Learning a nanobody interface on a thioredoxin family protein, one replacement at a time

The target is a thioredoxin family protein, or possibly one domain of it; such proteins typically use a pair of cysteines to exchange disulfide bonds. The binder is a nanobody, a single antibody domain that usually grips with three loops, CDR1 to CDR3.

Target sequence: MNVGIVFFGASWCRPCKAAWPLTQRMAEEFGVALDYVDVEYGDNRANDVTAIPTVRAYDEHGDMVAEIRGNVSQGQLDAFFGELS
Starting nanobody: QVQLQESGGGLVQPGGSLRLSCAASGSISDDYPRGWYRQAPGKQREPVAISEDDGDIEYAEPVKGRFTISRDNAQNKVYLQMNSLKPEDTAVYYCWLFIIDGYELSWGQGTQVTVSS

In silico complex, binder last:
């Protein structure tokens, strides 16, 4: 499992506040790197993000291999991380 | 789908003032967070002002005391009053809105502000 996970959110986003700790726990359990990207700042990966929270997995080549858009629930995270195995 | 349109940008001398407006299409909740960000040439975007869903207002440090965000909820408008403008305020200014119950983040097309003598 050679992927990096990016969580796209913002400080004023209540759904992001609920989803972030769930995502952190899953990334820790699977032993994968996790970045938080605030969509208000200039990270180019956020340029096409129109729903928050958004969770993306990128492989070693920088290609997106999985995504959750908007409703980041435990069930969605289970499926998302299951695809990475 | 909510659409946003900014207006009020232009060329102004240092020390001048401008008032930006943002009109939102459709019916939007007062609870939706909204605000302004800006992007200067060759730089990454940065937040300017935030009007949160609980009524709290936050400003980026470079603009505190000079810029004021406000709303007209009856007209679906957001404003940014910009006073004591400096050359470093030169940027394209974007209005944004977060449709919290649809997880949707919307931006406008931006309005150019140029502060130059």
């Amino acid at each position: 499992m050679n992927v990096g996970i990016v969580f796209f959110g913002a400080s004023w986003c209540r759904p992001c506040k609920a989803a972030w700790p769930l995502t952190q726990r899953m990334a820790e359990e699977f032993g994968v790197a996790l970045d938080y990207v605030d969509v208000e700042y200039g990270d180019n990966r956020a340029n096409d993000v129109t729903a928050i929270p958004t969770v993306r997995a990128y492989d070693e080549h920088g290609d997106m291999v999985a995504e959750i858009r908007g409703n980041v629930s435990q069930g969605q995270l289970d499926a998302f991380f299951g695809e990475l195995s | 789908q909510v659409q946003l349109q900014e207006s009020g940008g232009g060329l102004v001398q240092p020390g001048g003032s401008l008032r930006l407006s943002c009109a939102a299409s459709g019916s939007i909740s007062d609870d939706y967070p909204r605000g302004w960000y800006r992007q200067a040439p060759g730089k990454q975007r940065e937040p300017v002002a935030i009007s949160e869903d609980d009524g709290d207002i936050e400003y980026a440090e470079p603009v505190k005391g000079r810029f004021t965000i406000s709303r007209d909820n009856a007209q679906n408008k957001v404003y940014l009053q910009m006073n004591s403008l400096k050359p470093e305020d030169t940027a394209v200014y974007y209005c944004w809105l977060f449709i919290i119950d649809g997880y949707e983040l919307s931006w406008g097309q931006g309005t150019q502000v140029t502060v130059s003598s």

Residues are numbered sequentially along each chain, not by an antibody scheme. The site on the target centers on W12, a broad exposed ring beside C13. Around it lie the basic R14, the compact P15, the acidic E40, and loop residues T50, I52, G70 and N71. Every structure here, and every effect on binding, is a computer estimate that no experiment has tested.

Trial 1. Problem: The starting nanobody is the first working design. Its D53, in CDR2, forms a salt bridge with the target's R14. Its W96, in CDR3, lies against the target's W12 and E40 and hydrogen-bonds to E40. Would D53W + W96Y be a step backward for this binder?

Solution: Yes, predicted binding worsens greatly, and the working design stays as it was. The model finds no dependable placement for either new side chain. One likely factor is charge: neutral tryptophan cannot keep the salt bridge to R14. The pair doesn't show how much W96Y contributes.

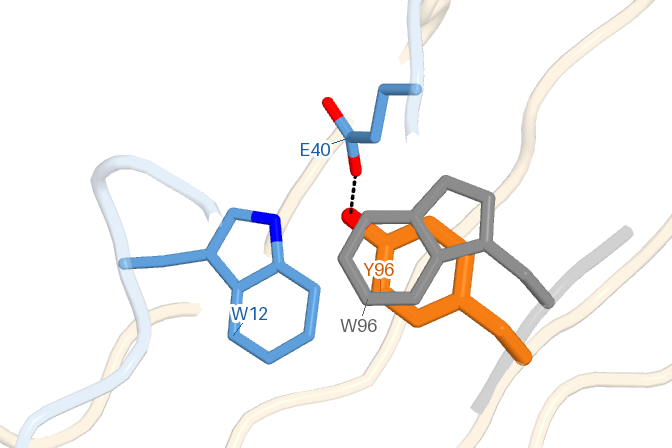
Close-up of W96Y near target residues W12 and E40, with the old side chain in gray, the new one in orange and the target in blue. Each close-up shows one of several predicted models, with close polar atoms joined by dashes; a bond that most other predictions lack is treated as absent in the text.

Trial 2. Problem: Two CDR3 residues change. F98 touches the target's W12, C13, P15 and I52. L105 touches W12 and V39, while its backbone hydrogen-bonds to that of T50. Is predicted binding gained or reduced with F98Y + L105I?

Solution: Gained, according to the model, and both replacements are carried forward. Y98 gives up P15 but adds a hydrogen bond to the backbone of the target's I52. I105 keeps its backbone bond and trades V39 for I52. The hydroxyl that tyrosine adds probably helps, though the two changes are not separated.

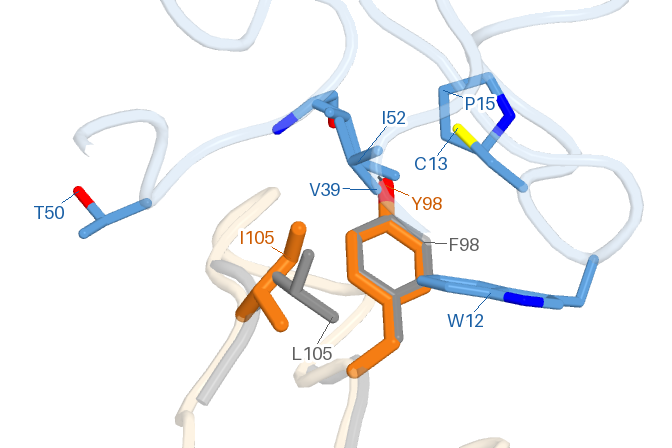
Close-up of F98Y and L105I with target residues W12, C13, P15, V39, T50 and I52.

Trial 3. Problem: In the working design, E52 of CDR2 only grazes the target's W12, and I100 of CDR3 rests on P15. Does E52F + I100Q reduce predicted binding to the target?

Solution: No, the model has it increasing, and both replacements join the working design. F52 now lies firmly against W12. Q100 stays on P15 and gains a hydrogen bond to the backbone of R14. An aromatic ring plausibly suits W12 better than a charged acid does, but the credit belongs to the pair.

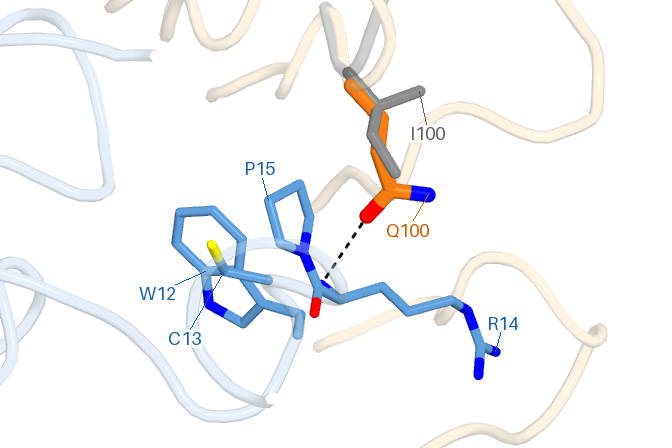
Close-up of I100Q with target residues W12, C13, R14 and P15.

Trial 4. Problem: P33, in CDR1, presses on the target's W12. Y103, in CDR3, covers P15, G70 and N71, and its backbone pairs with that of I52. Is the P33L + Y103F variant a weaker or stronger partner for the target?

Solution: Weaker, it appears, and by a large predicted margin; the working design is unchanged. Both new residues keep the direct contacts of the old ones. The losses are elsewhere: Q100 no longer bonds to the R14 backbone, and Y98 leaves P15. Leucine's different shape may disturb the neighbors, but the contacts alone don't explain so large a drop.

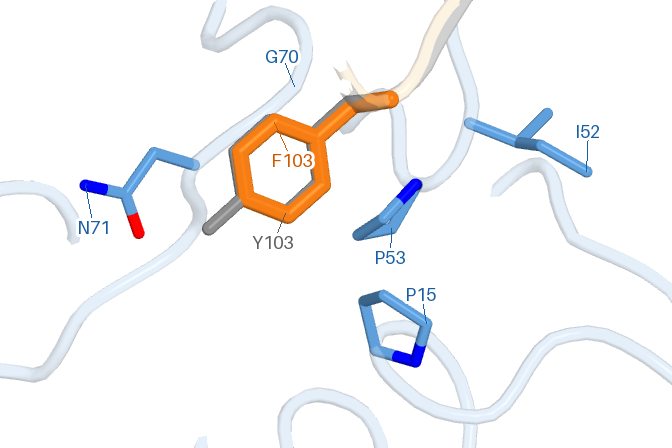
Close-up of Y103F with target residues P15, I52, P53, G70 and N71.

Trial 5. Problem: W96 of CDR3 still touches the target's W12 and E40, with a hydrogen bond to E40. Y103 still covers P15, G70 and N71. Is the W96M + Y103F variant predicted to be the better binder here?

Solution: Yes, predicted better, and both replacements are carried forward. M96 keeps W12 but drops E40, which the binder's framework residue Y37 now hydrogen-bonds instead. F103 retains all of Y103's contacts, so the tyrosine hydroxyl seems dispensable there. This also shifts suspicion in trial 4 toward P33L, without proving it.

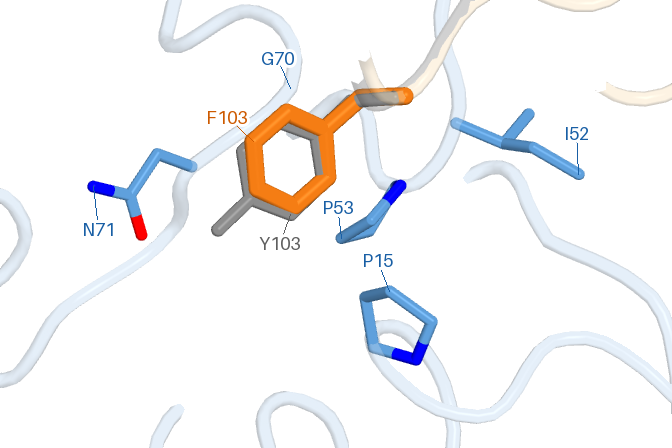
Close-up of Y103F, in this trial's variant, with target residues P15, I52, P53, G70 and N71.

Trial 6. Problem: I50, in CDR2, lies on the target's W12. Y98, in CDR3, touches W12, C13 and I52 and hydrogen-bonds to the I52 backbone. Does I50L + Y98G leave the predicted affinity of the binder intact?

Solution: No, predicted affinity drops sharply, and the working design stands. Neither new residue is placed with confidence. Glycine has no side chain, so it cannot supply the ring or the hydroxyl of Y98. Whether I50L also hurts is left open.

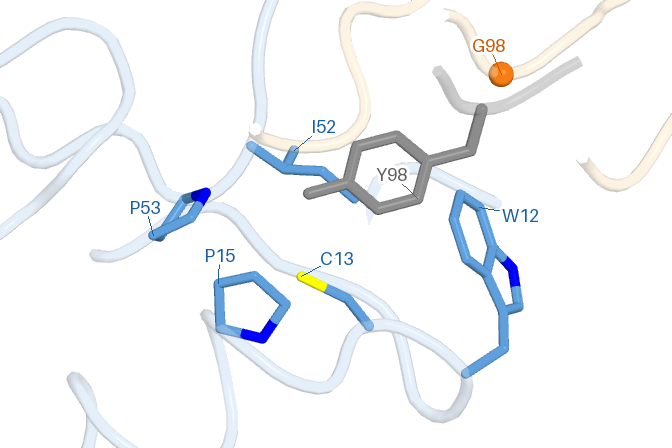
Close-up of Y98G with target residues W12, C13, P15, I52 and P53.

Trial 7. Problem: Both changes restore residues of the starting nanobody in CDR3. F103 covers the target's P15, G70 and N71; I105 touches T50 and I52. Each also pairs its backbone with the target's, at I52 and T50 respectively. Would F103Y + I105L be a step backward for this binder?

Solution: Yes, a large one by the model's estimate, so neither is kept. The new residues have no trustworthy placement. Both were present in the starting nanobody, so neither is unworkable in itself; the surroundings have probably come to matter. Nothing here says which one is to blame.

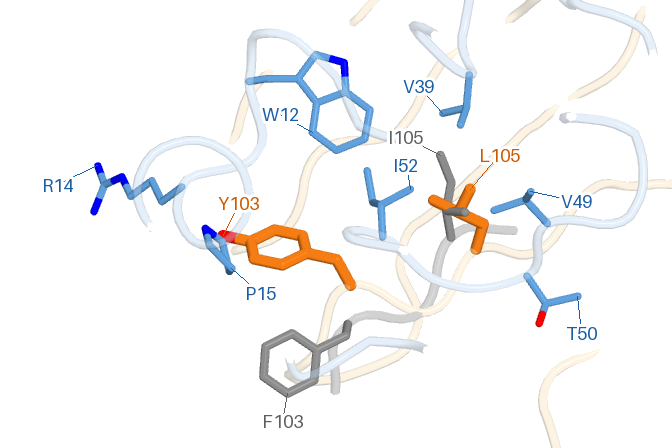
Close-up of F103Y and I105L with target residues W12, R14, P15, V39, V49, T50 and I52.

Trial 8. Problem: Y98 sits over the target's W12, C13 and I52, bonded to the I52 backbone. F103 sits farther along CDR3, on P15, G70 and N71. Is predicted binding gained or reduced with Y98M + F103W?

Solution: Reduced, and heavily, in the model; the working design stays. No reliable pose emerges for either residue. Methionine lacks the hydroxyl that bonds to I52, and that may be part of the loss. Tryptophan's extra bulk at 103 could be another part.

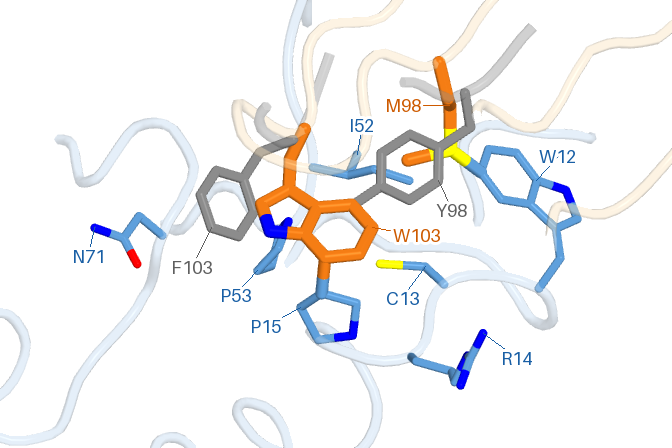
Close-up of Y98M and F103W with target residues W12, C13, R14, P15, I52, P53 and N71.

Trial 9. Problem: D53 of CDR2 holds its salt bridge with the target's R14, and Y98 of CDR3 keeps its contacts with W12, C13 and I52. Does D53E + Y98W reduce predicted binding to the target?

Solution: Yes, the model reduces it greatly, and nothing is carried forward. Both placements are uncertain. Glutamate keeps the negative charge but is longer, and tryptophan is larger than tyrosine, so size is a plausible problem at either position.

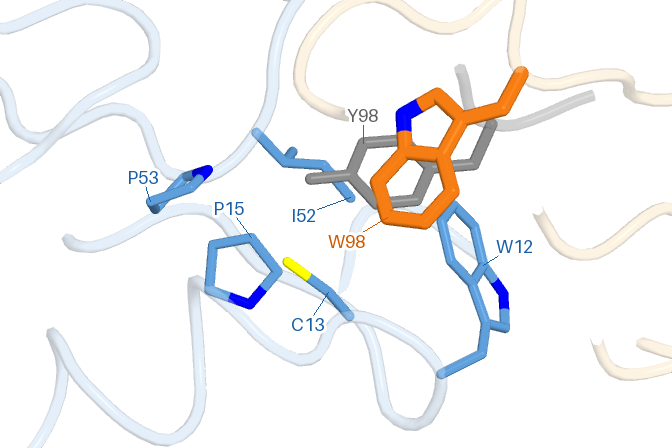
Close-up of Y98W with target residues W12, C13, P15, I52 and P53.

Trial 10. Problem: Y98 touches the target's W12, C13 and I52. E104, between F103 and I105 in CDR3, makes only slight contact with T50 and A51. Is the Y98H + E104P variant a weaker or stronger partner for the target?

Solution: Weaker, it appears, with a large predicted loss; the working design is kept. The model can't settle either residue. Proline restricts the backbone, which may matter between two residues that pair with the target through theirs. Y98H remains an equally open suspect.

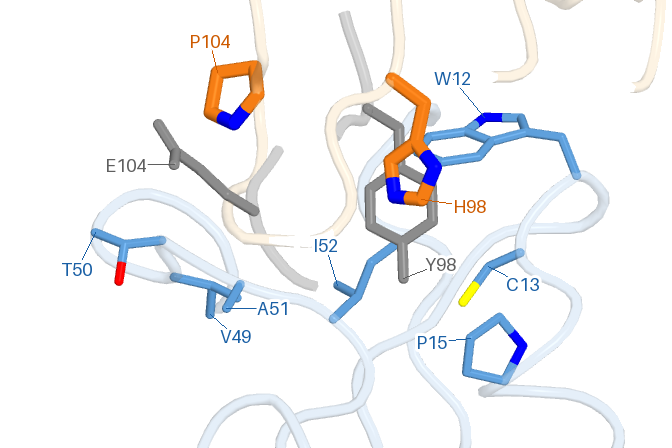
Close-up of Y98H and E104P with target residues W12, C13, P15, V49, T50, A51 and I52.

Trial 11. Problem: D53 forms the CDR2 salt bridge with the target's R14, and M96 of CDR3 lies on W12. Is the D53Q + M96F variant predicted to be the better binder here?

Solution: No, predicted far worse, and the working design is unchanged. Here the pose is readable. Q53 still touches R14 and gains a hydrogen bond to the W12 backbone, while F96 stays on W12. Neutral glutamine cannot form the salt bridge, a likely cost, but M96F is not cleared.

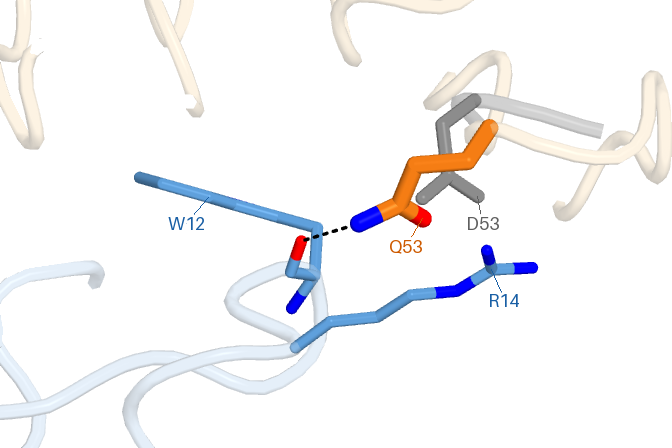
Close-up of D53Q with target residues W12 and R14.

Trial 12. Problem: I50 of CDR2 rests on the target's W12. F103 of CDR3 covers P15, G70 and N71, with its backbone paired to I52. Does I50V + F103P leave the predicted affinity of the binder intact?

Solution: No, predicted affinity falls steeply, and both replacements are dropped. Neither is confidently placed. Proline lacks the aromatic ring that covers P15, G70 and N71, which probably counts against it; the share owed to I50V is unknown.

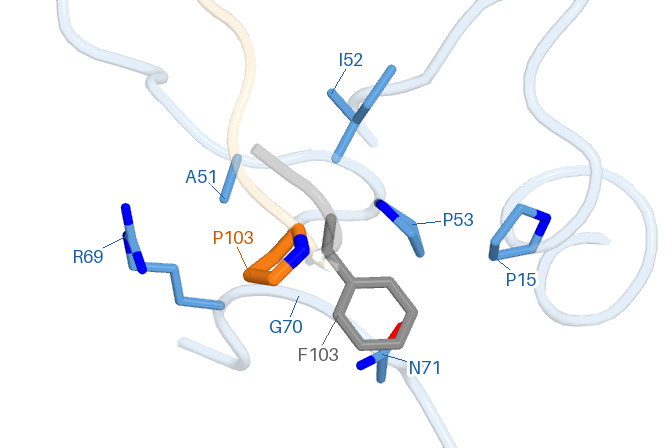
Close-up of F103P with target residues P15, A51, I52, P53, R69, G70 and N71.

Trial 13. Problem: I50 lies on the target's W12, with Y98 nearby on W12, C13 and I52. The second change restores the starting residue at 98. Would I50M + Y98F be a step backward for this binder?

Solution: Yes, a large predicted one, and the working design stays. The pose is unreliable at both positions. Phenylalanine keeps the ring but loses the hydroxyl, and with it the hydrogen bond to the I52 backbone. I50M may contribute as well.

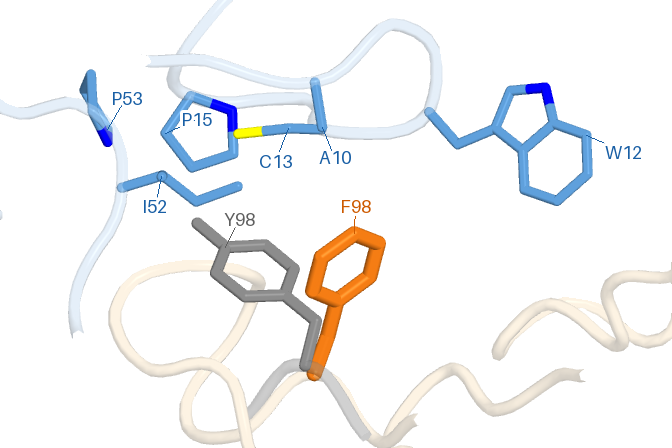
Close-up of Y98F with target residues A10, W12, C13, P15, I52 and P53.

Trial 14. Problem: Y98 covers the target's W12, C13 and I52. Q100, also in CDR3, touches R14 and P15 and hydrogen-bonds to the R14 backbone. Is predicted binding gained or reduced with Y98V + Q100R?

Solution: Reduced, by a wide modeled margin, so neither is adopted. Neither side chain finds a dependable position. Arginine brings a positive charge beside the target's own R14, where repulsion is plausible. Valine also lacks tyrosine's ring and hydroxyl, so the blame cannot be divided.

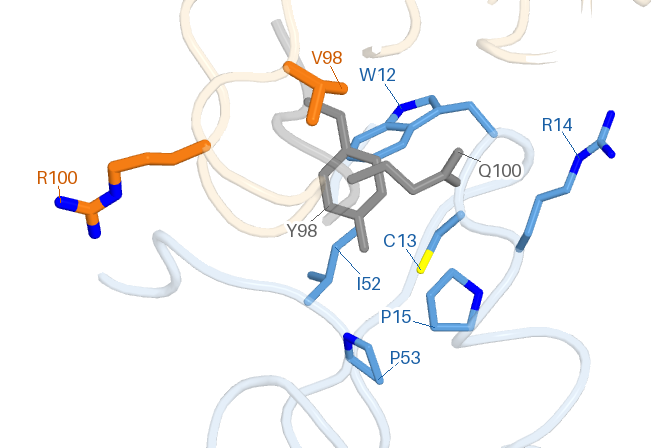
Close-up of Y98V and Q100R with target residues W12, C13, R14, P15, I52 and P53.

Trial 15. Problem: P33 of CDR1 presses on the target's W12. I105 of CDR3 touches T50 and I52 and pairs its backbone with T50. Does P33L + I105N reduce predicted binding to the target?

Solution: Yes, the model reduces it severely, and the working design holds its place. No confident placement is found. Polar asparagine is a poor match for the greasy side chain of I52, a reasonable partial explanation. P33L again appears in a losing pair, still not isolated.

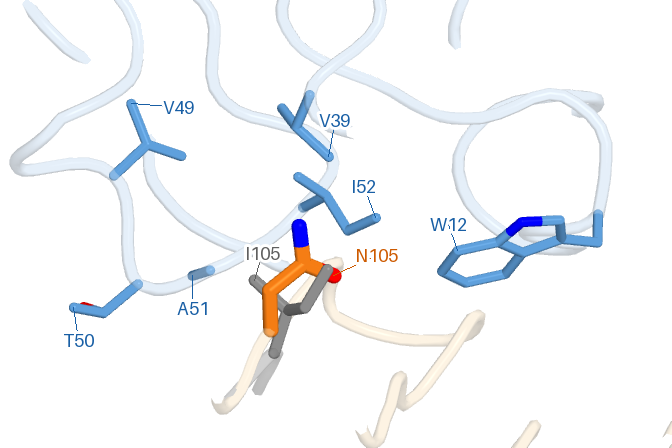
Close-up of I105N, laid onto the earlier design's pose, with target residues W12, V39, V49, T50, A51 and I52.

Trial 16. Problem: D53 is salt-bridged to the target's R14, and Y98 lies on W12, C13 and I52. Is the D53E + Y98R variant a weaker or stronger partner for the target?

Solution: Weaker, it appears, and the predicted gap is large; nothing changes in the working design. Both residues lack a credible pose. Arginine replaces a flat ring with a flexible charged chain, a doubtful match for W12. D53E could also be at fault.

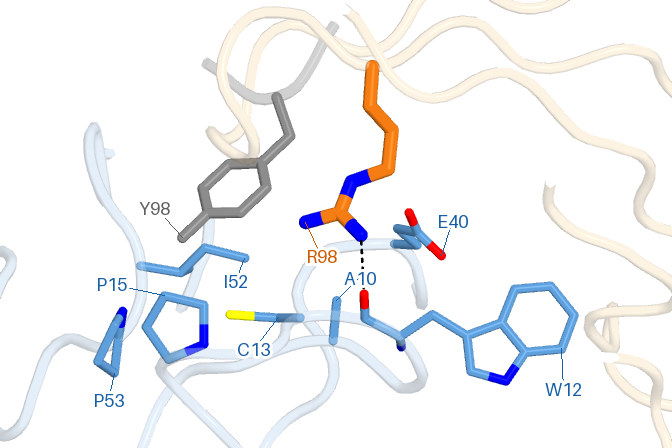
Close-up of Y98R with target residues A10, W12, C13, P15, E40, I52 and P53.

Trial 17. Problem: Q100 touches the target's R14 and P15 and bonds to the R14 backbone. I105 contacts T50 and I52. Is the Q100W + I105N variant predicted to be the better binder here?

Solution: No, predicted far worse, and neither replacement is kept. The model places neither one reliably. Tryptophan is much bulkier than glutamine and may not fit beside R14 and P15, while asparagine is again polar where isoleucine was greasy.

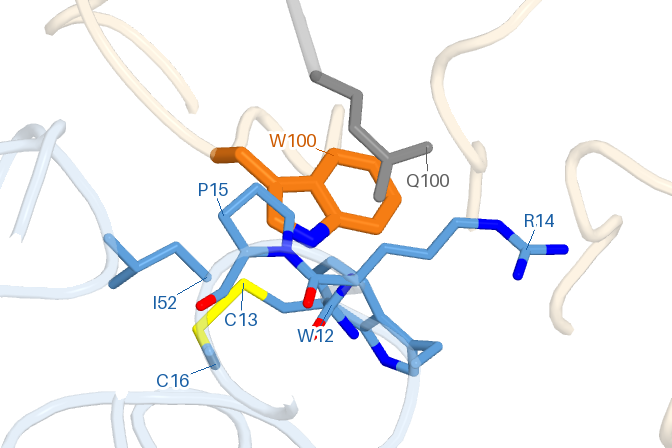
Close-up of Q100W, laid onto the earlier design's pose, with target residues W12, C13, R14, P15, C16 and I52.

The best design is therefore the one reached in trial 5, carrying F98Y + L105I + E52F + I100Q + W96M + Y103F. It is predicted to bind far better than the starting nanobody.

Final nanobody: QVQLQESGGGLVQPGGSLRLSCAASGSISDDYPRGWYRQAPGKQREPVAISFDDGDIEYAEPVKGRFTISRDNAQNKVYLQMNSLKPEDTAVYYCMLYIQDGFEISWGQGTQVTVSS

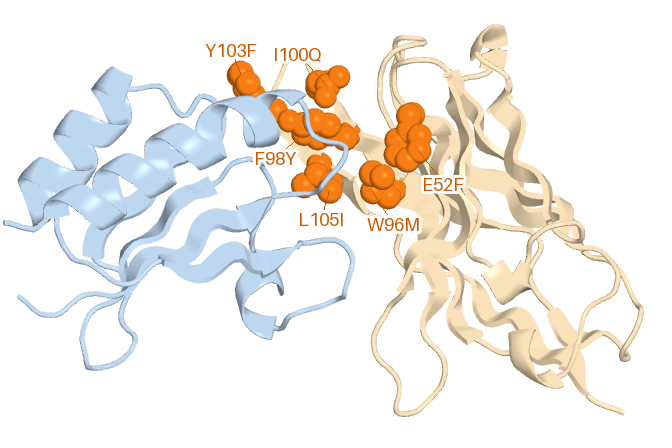
The whole final complex, with the target in pale blue, the binder in pale orange, and the side chains that differ from the start as orange spheres.

What does this target want from a binder? The predictions favor covering W12 with several mostly nonpolar side chains: P33, I50, F52 and M96, joined by Y98. At 98 they favor tyrosine, whose ring and hydroxyl serve W12 and the I52 backbone together; all seven alternatives tried there in later trials lose, though always beside another change. At 53 they favor aspartate for R14, since tryptophan, glutamine and even glutamate appear only in losing pairs. At 100, an uncharged polar glutamine suits the R14 backbone and P15 better than arginine or tryptophan seems to. At 103, a phenylalanine-sized ring covers P15, G70 and N71, and at 105, isoleucine sits well by T50 and I52.

The predictions advise against adding positive charge near R14, putting polar groups against I52, or placing proline at 103 or 104. Swaps at P33 and I50 also look risky, but they were never tested alone, so that caution is provisional.